Side-chain substitutions in a minibinder against gamma-D-glutamyl-meso-diaminopimelate amidase

The target is a bacterial gamma-D-glutamyl-meso-diaminopimelate amidase, or possibly one domain of it. The site consists of a beta strand available for backbone pairing, flanked by helices and loops that carry both hydrophobic and polar side chains.

Target sequence: MDLNRNFPAANWKEGETVYRWNSAAEERDVVLLTGDKPGSEPETQALCQLIHRIQPAWVVSFHDPLACIEDPRHSELGEWLAQAFELPLVTSVGYETPGSFGSWCADLNLHCITAEFPPISSDEAQRKISLCDGKLAALAS

Starting binder sequence: GVKYYLFLRHVFDPRRGRPVIRIIALVEIERDENGDPVEVRRYEDEDVPSADAINEILREKLR

Co-folded model of the target and the binder:
């Protein structure tokens, strides 16, 4: 079961969905389970409650391994992230992700940028994310 | 008005065999007299994210 297929988005699907390791090639898809129902997992429920309570101006969600910045709005923030992390900026990863956090944010009209690193260590990812300290708040304001 | 900015990370937890959500930062921003953004509070979660960690933030850090 993958939490990023469990969010209570309108496009959530029961059972199985695909995760595409390479956005250009279907033969590398991995099957993921979506949970018993939308928002079934405690982690999904807690995050949804947090989002509803704080009403953030935007969210940056860090993932791997697609090595891109996905920003459906192609915003100045997305452009900054792409330059800072030296990753291409895209408006879509090119396949459907039913029940994803990004899909749920879209339903709420909440700006969500999904920053995908290449397969790097957790320590390296954390160092890259630390480059954002203070600057993203100033850019997004 | 007060604005919140949220940084998340979905990471694979090998002990649980599934992705978990880590809140890297939740940042509260106000604007000063010149309209410049000023960070007034920052919430960070250093533990491996779980429902418990997120609910703790809801109960104690966002009062």
């Amino acid at each position: 079961m993958d939490l990023n297929r469990n969010f209570p988005a309108a496009n959530w699907k029961e059972g199985e969905t695909v995760y595409r390791w390479n956005s250009a090639a279907e033969e590398r898809d991995v099957v993921l389970l979506t949970g018993d129902k939308p928002g079934s997992e405690p982690e999904t429920q807690a995050l949804c409650q947090l989002i509803h309570r704080i009403q953030p101006a935007w969210v940056v969600s860090f993932h791997d391994p697609l090595a891109c910045i996905e920003d459906p709005r192609h915003s100045e923030l997305g452009e900054w992230l792409a330059q800072a992390f030296e990753l291409p900026l895209v408006t879509s990863v090119g396949y459907e992700t039913p029940g994803s956090f990004g899909s749920w944010c879209a339903d709420l009209n909440l700006h969500c940028i999904t920053a995908e690193f290449p397969p790097i260590s957790s320590d390296e990812a954390q160092r890259k994310i630390s480059l954002c300290d203070g600057k993203l708040a100033a850019l997004a304001s | 008005g007060v604005k919140y900015y949220l940084f998340l990370r979905h990471v694979f937890d090998p002990r649980r065999g599934r992705p978990v959500i880590r809140i890297i930062a939740l940042v509260e921003i106000e604007r000063d007299e010149n309209g410049d953004p000023v960070e007034v509070r920052r919430y960070e979660d250093e533990d491996v994210p779980s429902a418990d960690a997120i609910n703790e933030i809801l109960r104690e850090k966002l009062r």

The 63-residue binder pairs its first strand with the target segment from Ala57 to Phe62, while its second and third strands and its helix cover the neighbouring surface. All structures and effects on binding described here are computed rather than measured. Each mutant is made from, and compared with, the best design so far, called the template.

1. L6Y replaces binder Leu6, a first-strand residue that rests against target Leu50 and Val59 and forms backbone hydrogen bonds with Trp58 and Val60. The swap likely makes the design a far looser binder than the template. No reliable pose emerges, which suggests that a rigid phenol ring does not fit where the leucine sits.

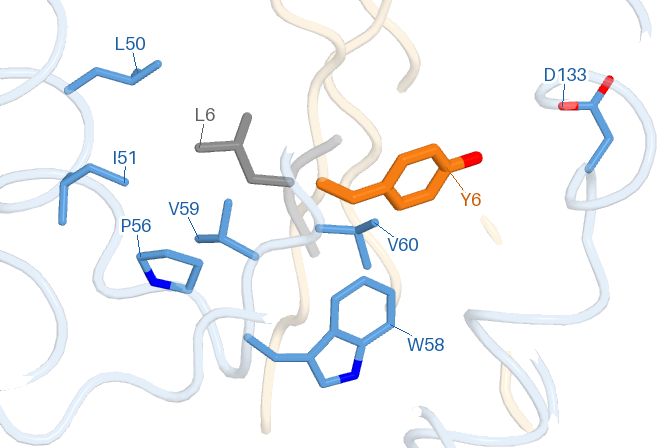
L6Y laid onto the template's pose, with the old side chain gray, the new one orange and target residues, including Leu50, Ile51 and Val59, blue. Only one of the repeated predictions is pictured each time, with dashes for its possible hydrogen bonds; the description keeps to bonds found in a majority of the models.

2. L6W puts tryptophan in place of the same leucine, beside target Leu50 and Val59. In this mutant, predicted target binding is greatly diminished. The binder again cannot be placed with confidence. Since indole is largely hydrophobic, size or shape is a more plausible cause than polarity.

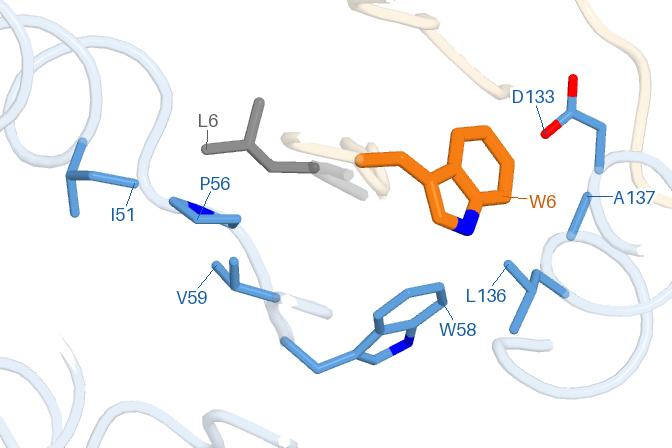
L6W with target Ile51, Trp58 and Val59.

3. Y5H/E56R changes binder Tyr5, which touches target Ala57, Trp58 and Ala140, and binder Glu56, a helix residue with no persistent target contact. Probably, the pair leaves the binder holding the target more tightly, and it becomes the template. His5 keeps the contacts with Trp58 and Ala140 but not Ala57, and Arg56 finds no stable partner. These contacts do not explain the gain, and neither swap can be credited alone.

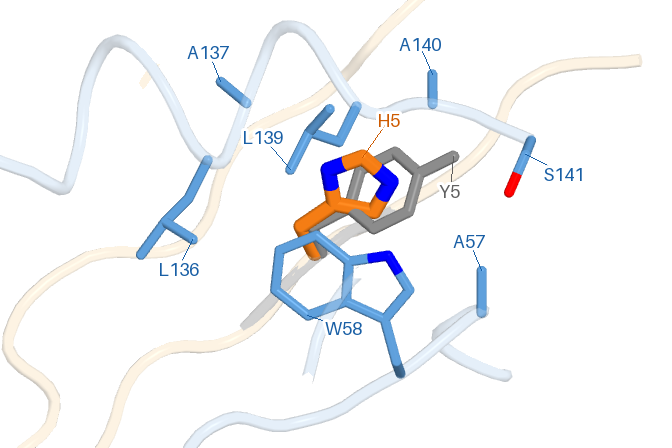
Y5H with target Ala57, Trp58 and Ala140.

4. L26F alters binder Leu26, which lies on the second strand against target Ile54. The predicted result is a large setback. The complex has no dependable pose; one inference is that the ring is too bulky for the space between the binder's sheet and the target helix.

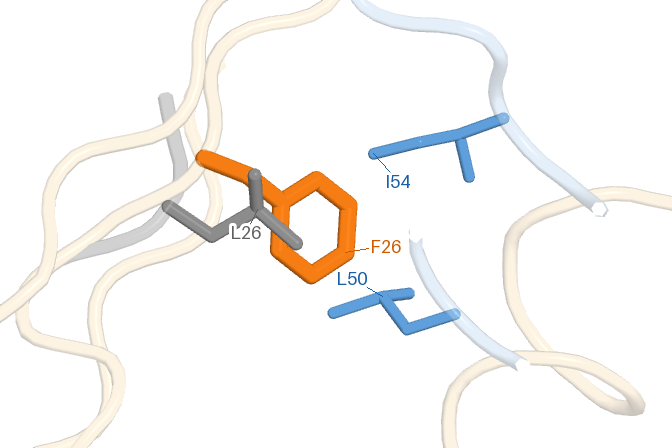
L26F with target Leu50 and Ile54.

5. H5Y/I24V restores tyrosine at binder position 5, where histidine meets target Trp58 and Ala140, and shortens second-strand Ile24, which only grazes target Ile129. The pair likely makes binding neither tighter nor looser, and the template stands. Tyr5 regains target Ala57 and hydrogen bonds to the backbone of Ala140, while Val24 remains marginal. Either ring seems acceptable at position 5, although the two swaps could offset each other.

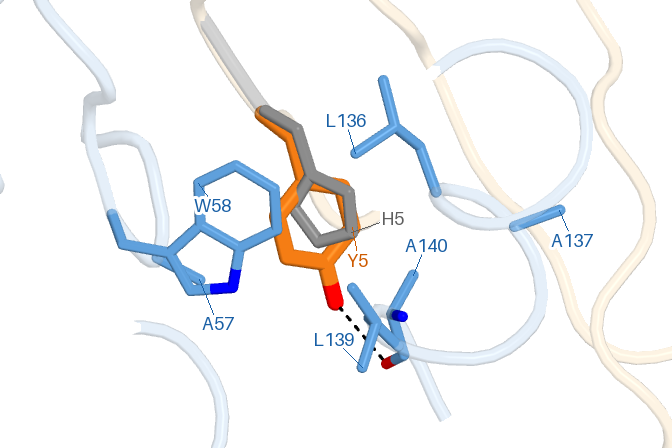
H5Y with target Ala57, Trp58 and Ala140.

6. L8M replaces binder Leu8, whose side chain sits among target Leu47, Val59, Ser61 and Phe101 and whose backbone pairs with Val60 and Phe62. Modelled target binding is diminished in this mutant. Met8 retains all of these but Val59. Elsewhere, binder His10 loses a hydrogen bond to target Ser61, and binder Lys3 reaches target Ala57. Branched leucine may fill this hollow better than the more flexible methionine.

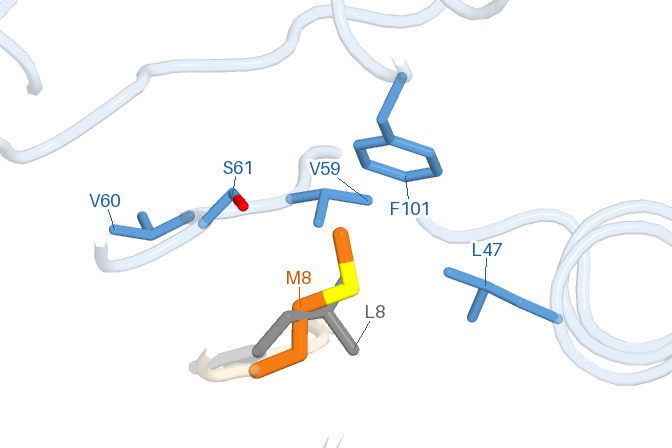
L8M with target Leu47, Val59, Ser61 and Phe101.

7. I54M changes the binder's own Ile54, which faces Ala46, Leu47 and Leu50 of the target, helix against helix. Probably, the swap leaves the target bound just as tightly, and it is not carried forward. Met54 touches the same residues, so this patch appears to tolerate a change in aliphatic shape.

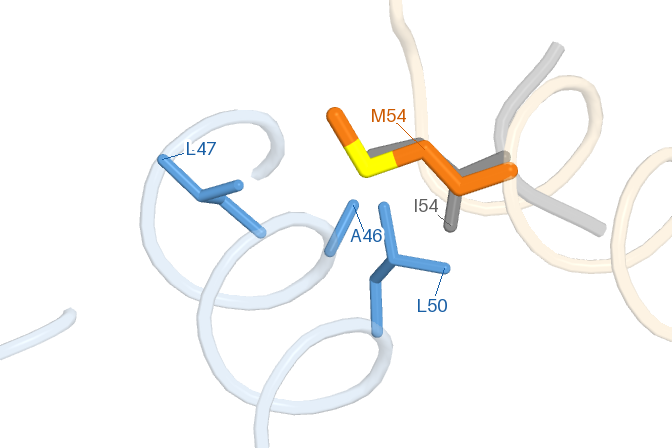
I54M with target Ala46, Leu47 and Leu50.

8. L6F/R42Q alters binder Leu6, which in the current template contacts target Ile51 and Val59, and third-strand Arg42, which forms a salt bridge with target Asp133. In summary, the prediction is a large setback, with no trustworthy pose. Glutamine lacks the charge for that bridge, but the earlier mutants suggest that an aromatic ring at position 6 could suffice to cause the loss. The two effects are not separated here.

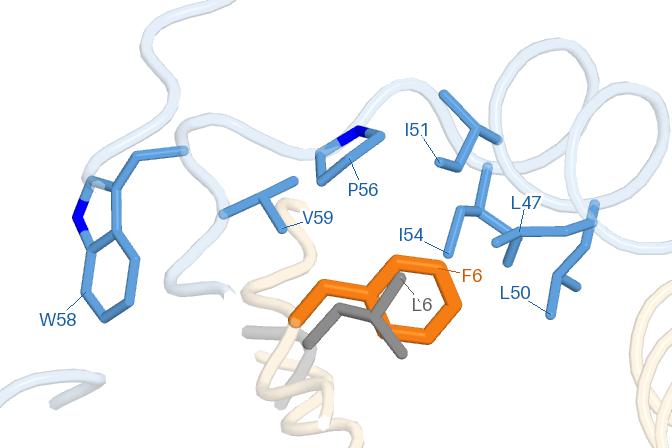
L6F with target Leu50, Ile51 and Val59.

9. L6Y is now made on the template carrying Y5H/E56R, removing the leucine that meets target Ile51 and Val59. It likely makes the design a much looser binder. Once more the binder's placement is uncertain, so the apparent intolerance of a ring here holds in both backgrounds.

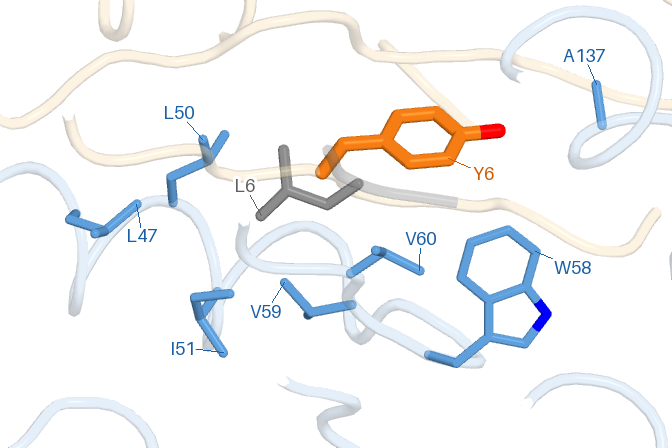
L6Y laid onto the template's pose, with target Leu50, Ile51 and Val59.

10. F7H/L8M changes neighbours on the binder's first strand: Phe7, which lies on target Trp58, Val60 and Leu136, and Leu8, among target Leu47, Val59, Ser61 and Phe101. The mutant's computed target binding is diminished, and no pose is secure enough to assign contacts. Histidine may be too polar for the surface under Phe7, but L8M was unfavourable by itself, so the cost of F7H remains unknown.

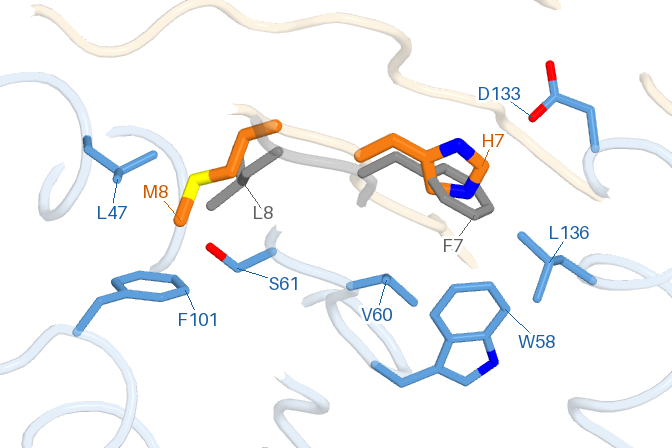
F7H/L8M with target Leu47, Trp58, Val60, Phe101 and Leu136.

11. Y4E replaces binder Tyr4, which covers target Ile54 and Pro56 near the start of the first strand and pairs through its backbone with Ala57. Probably, the swap leaves the binder gripping the target less tightly. Glu4 keeps the backbone bond but loses the side-chain packing, presumably because a carboxylate is a poor substitute for a ring on this nonpolar patch.

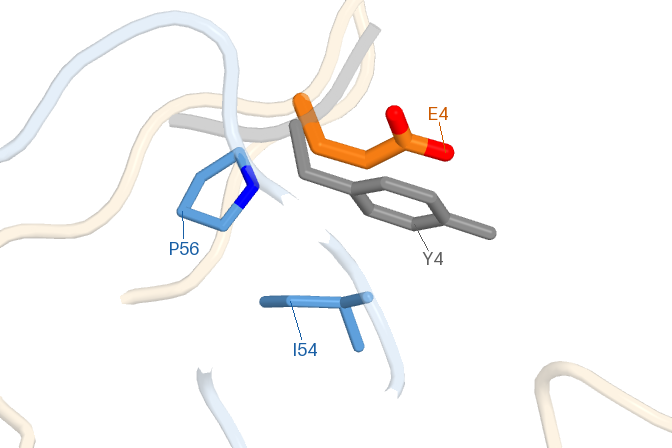
Y4E with target Ile54 and Pro56.

12. I29F/I54L alters binder Ile29, on the second strand beside target Ala140, and binder Ile54, against target Ala46, Leu47 and Leu50. The modelled result is a neutral change, and the template is retained. The binder adopts a different pose, in which neither new residue consistently touches the target. The tie therefore says little about how either would fit the original arrangement.

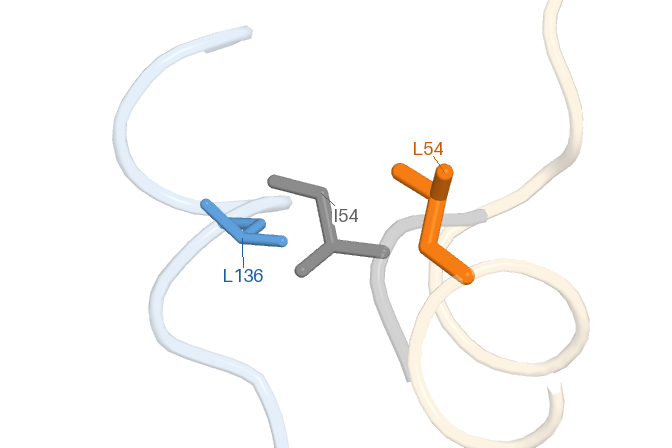
I54L with target Leu136, the template binder laid onto the new pose.

13. H10F replaces first-strand His10 of the binder, which contacts target Asn4 and His63, hydrogen bonds to Ser61 and His63, and pairs with the backbone of Phe62. Predicted target binding is enhanced, and this mutant becomes the template. Phe10 gives up the side-chain hydrogen bonds, keeps the other contacts and reaches target Leu3, Phe7 and Phe101. Binder Arg9 also gains a hydrogen bond to target Gln126, and binder Ile21 meets target Glu43. Filling this aromatic-rich pocket seems to be worth more than the polar bonds it costs.

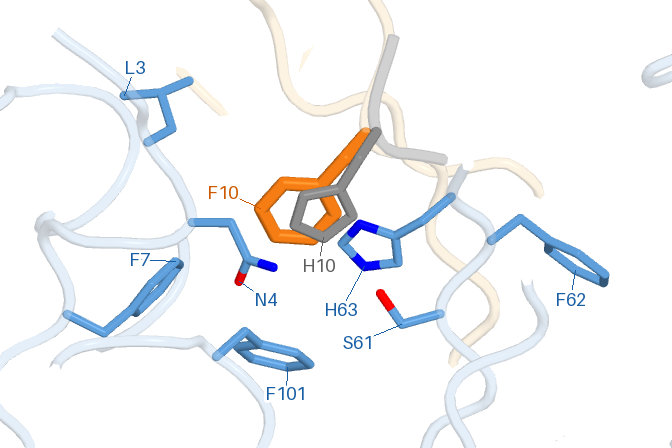
H10F with target Leu3, Asn4, Phe7, His63 and Phe101.

14. S50A removes the hydroxyl of Ser50, a residue of the binder's helix with no lasting target contact. Probably, the swap leaves the target more tightly bound, and it joins the template. The backbones of binder Ala50, Ala51 and Ile21 now hydrogen bond to target Glu43, which loses its salt bridge with binder Arg18. The smaller side chain may let the carboxylate approach the start of the helix, where free amide groups suit a negative charge.

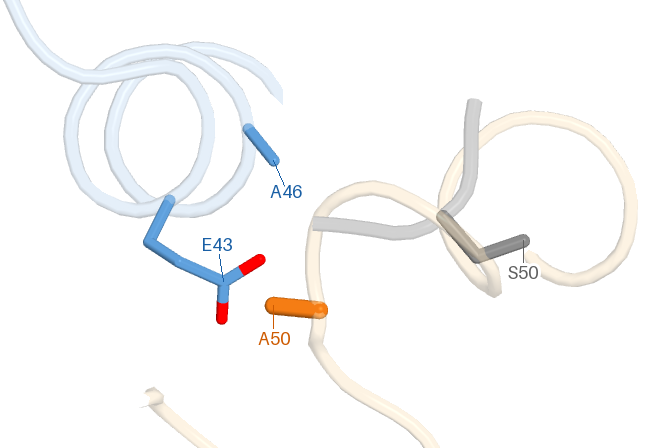
S50A with target Glu43 and Ala46, the previous binder laid onto the new pose.

15. F10P/P37I changes binder Phe10, in the pocket of target Leu3, Asn4, Phe7, His63 and Phe101, and third-strand Pro37, which touches target Ala140. The pair amounts to a large predicted setback. Pro10 retains only His63, and Ile37 has no regular partner. Binder Arg9 loses hydrogen bonds to target Gln126 and the Ser122 backbone, although the salt bridge of binder Arg18 returns. Proline has neither an aromatic ring nor an amide hydrogen for pairing with target Phe62, a plausible cause, though P37I may contribute.

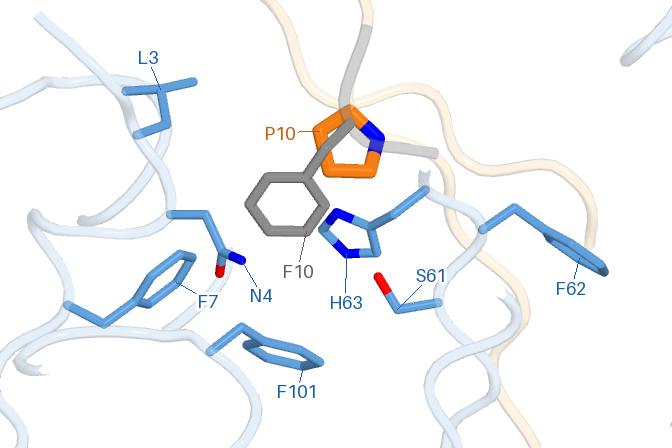
F10P with target Leu3, Phe7, Phe62, His63 and Phe101.

16. H5F/F10P combines a swap at binder His5, next to target Trp58 and Ala140, with proline in place of the pocket-filling Phe10. It likely makes the design a far looser binder than the template. Phe5 adds target Ala57, but Pro10 again touches only His63, and binder Arg9 loses its bonds to target Ser122. Two similar losses sharing F10P point to the proline, although it is never tested alone.

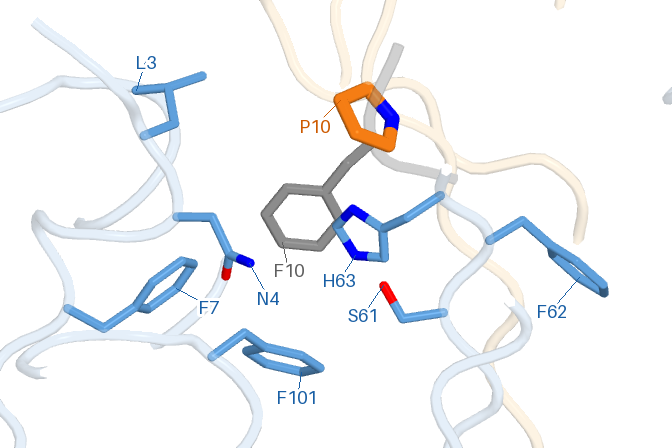
F10P with target Asn4, Ser61, Phe62 and His63.

The best design overall is mutant 14, which carries Y5H/H10F/S50A/E56R. It is predicted to bind far better than the starting design, and its interface is modelled with confidence.

Final binder sequence: GVKYHLFLRFVFDPRRGRPVIRIIALVEIERDENGDPVEVRRYEDEDVPAADAINRILREKLR

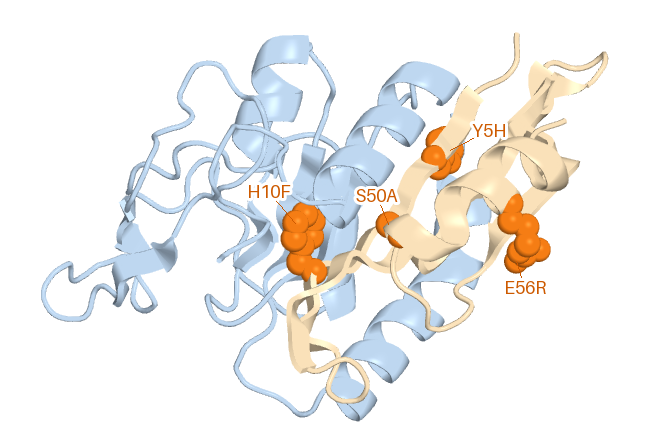
The final complex, with the target pale blue, the binder pale orange and the side chains that differ from the start as orange spheres.

The predictions favour a binder whose first strand pairs with target Ala57 to Phe62 through the backbone of positions 4, 6, 8 and 10. Along that strand they favour tyrosine over glutamate at 4, leucine at 6 and 8, and phenylalanine at 10 for the pocket lined by target Leu3, Phe7 and Phe101. On the strand's other face, binder Phe7 covers a hydrophobic patch and Arg9 bonds to target Ser122 and Gln126, although neither is varied alone. Beyond the strand, the preferences are leucine at binder position 26 and alanine at 50, where the backbone engages target Glu43. There appears to be latitude for histidine or tyrosine at binder position 5, and for isoleucine or methionine at 54.

The swaps to avoid, by the same predictions, are aromatic rings at binder position 6, phenylalanine at 26, methionine at 8, glutamate at 4 and, most likely, proline at 10. Added hydrophobic bulk appears to help only where the target has room for it and the strand pairing stays intact.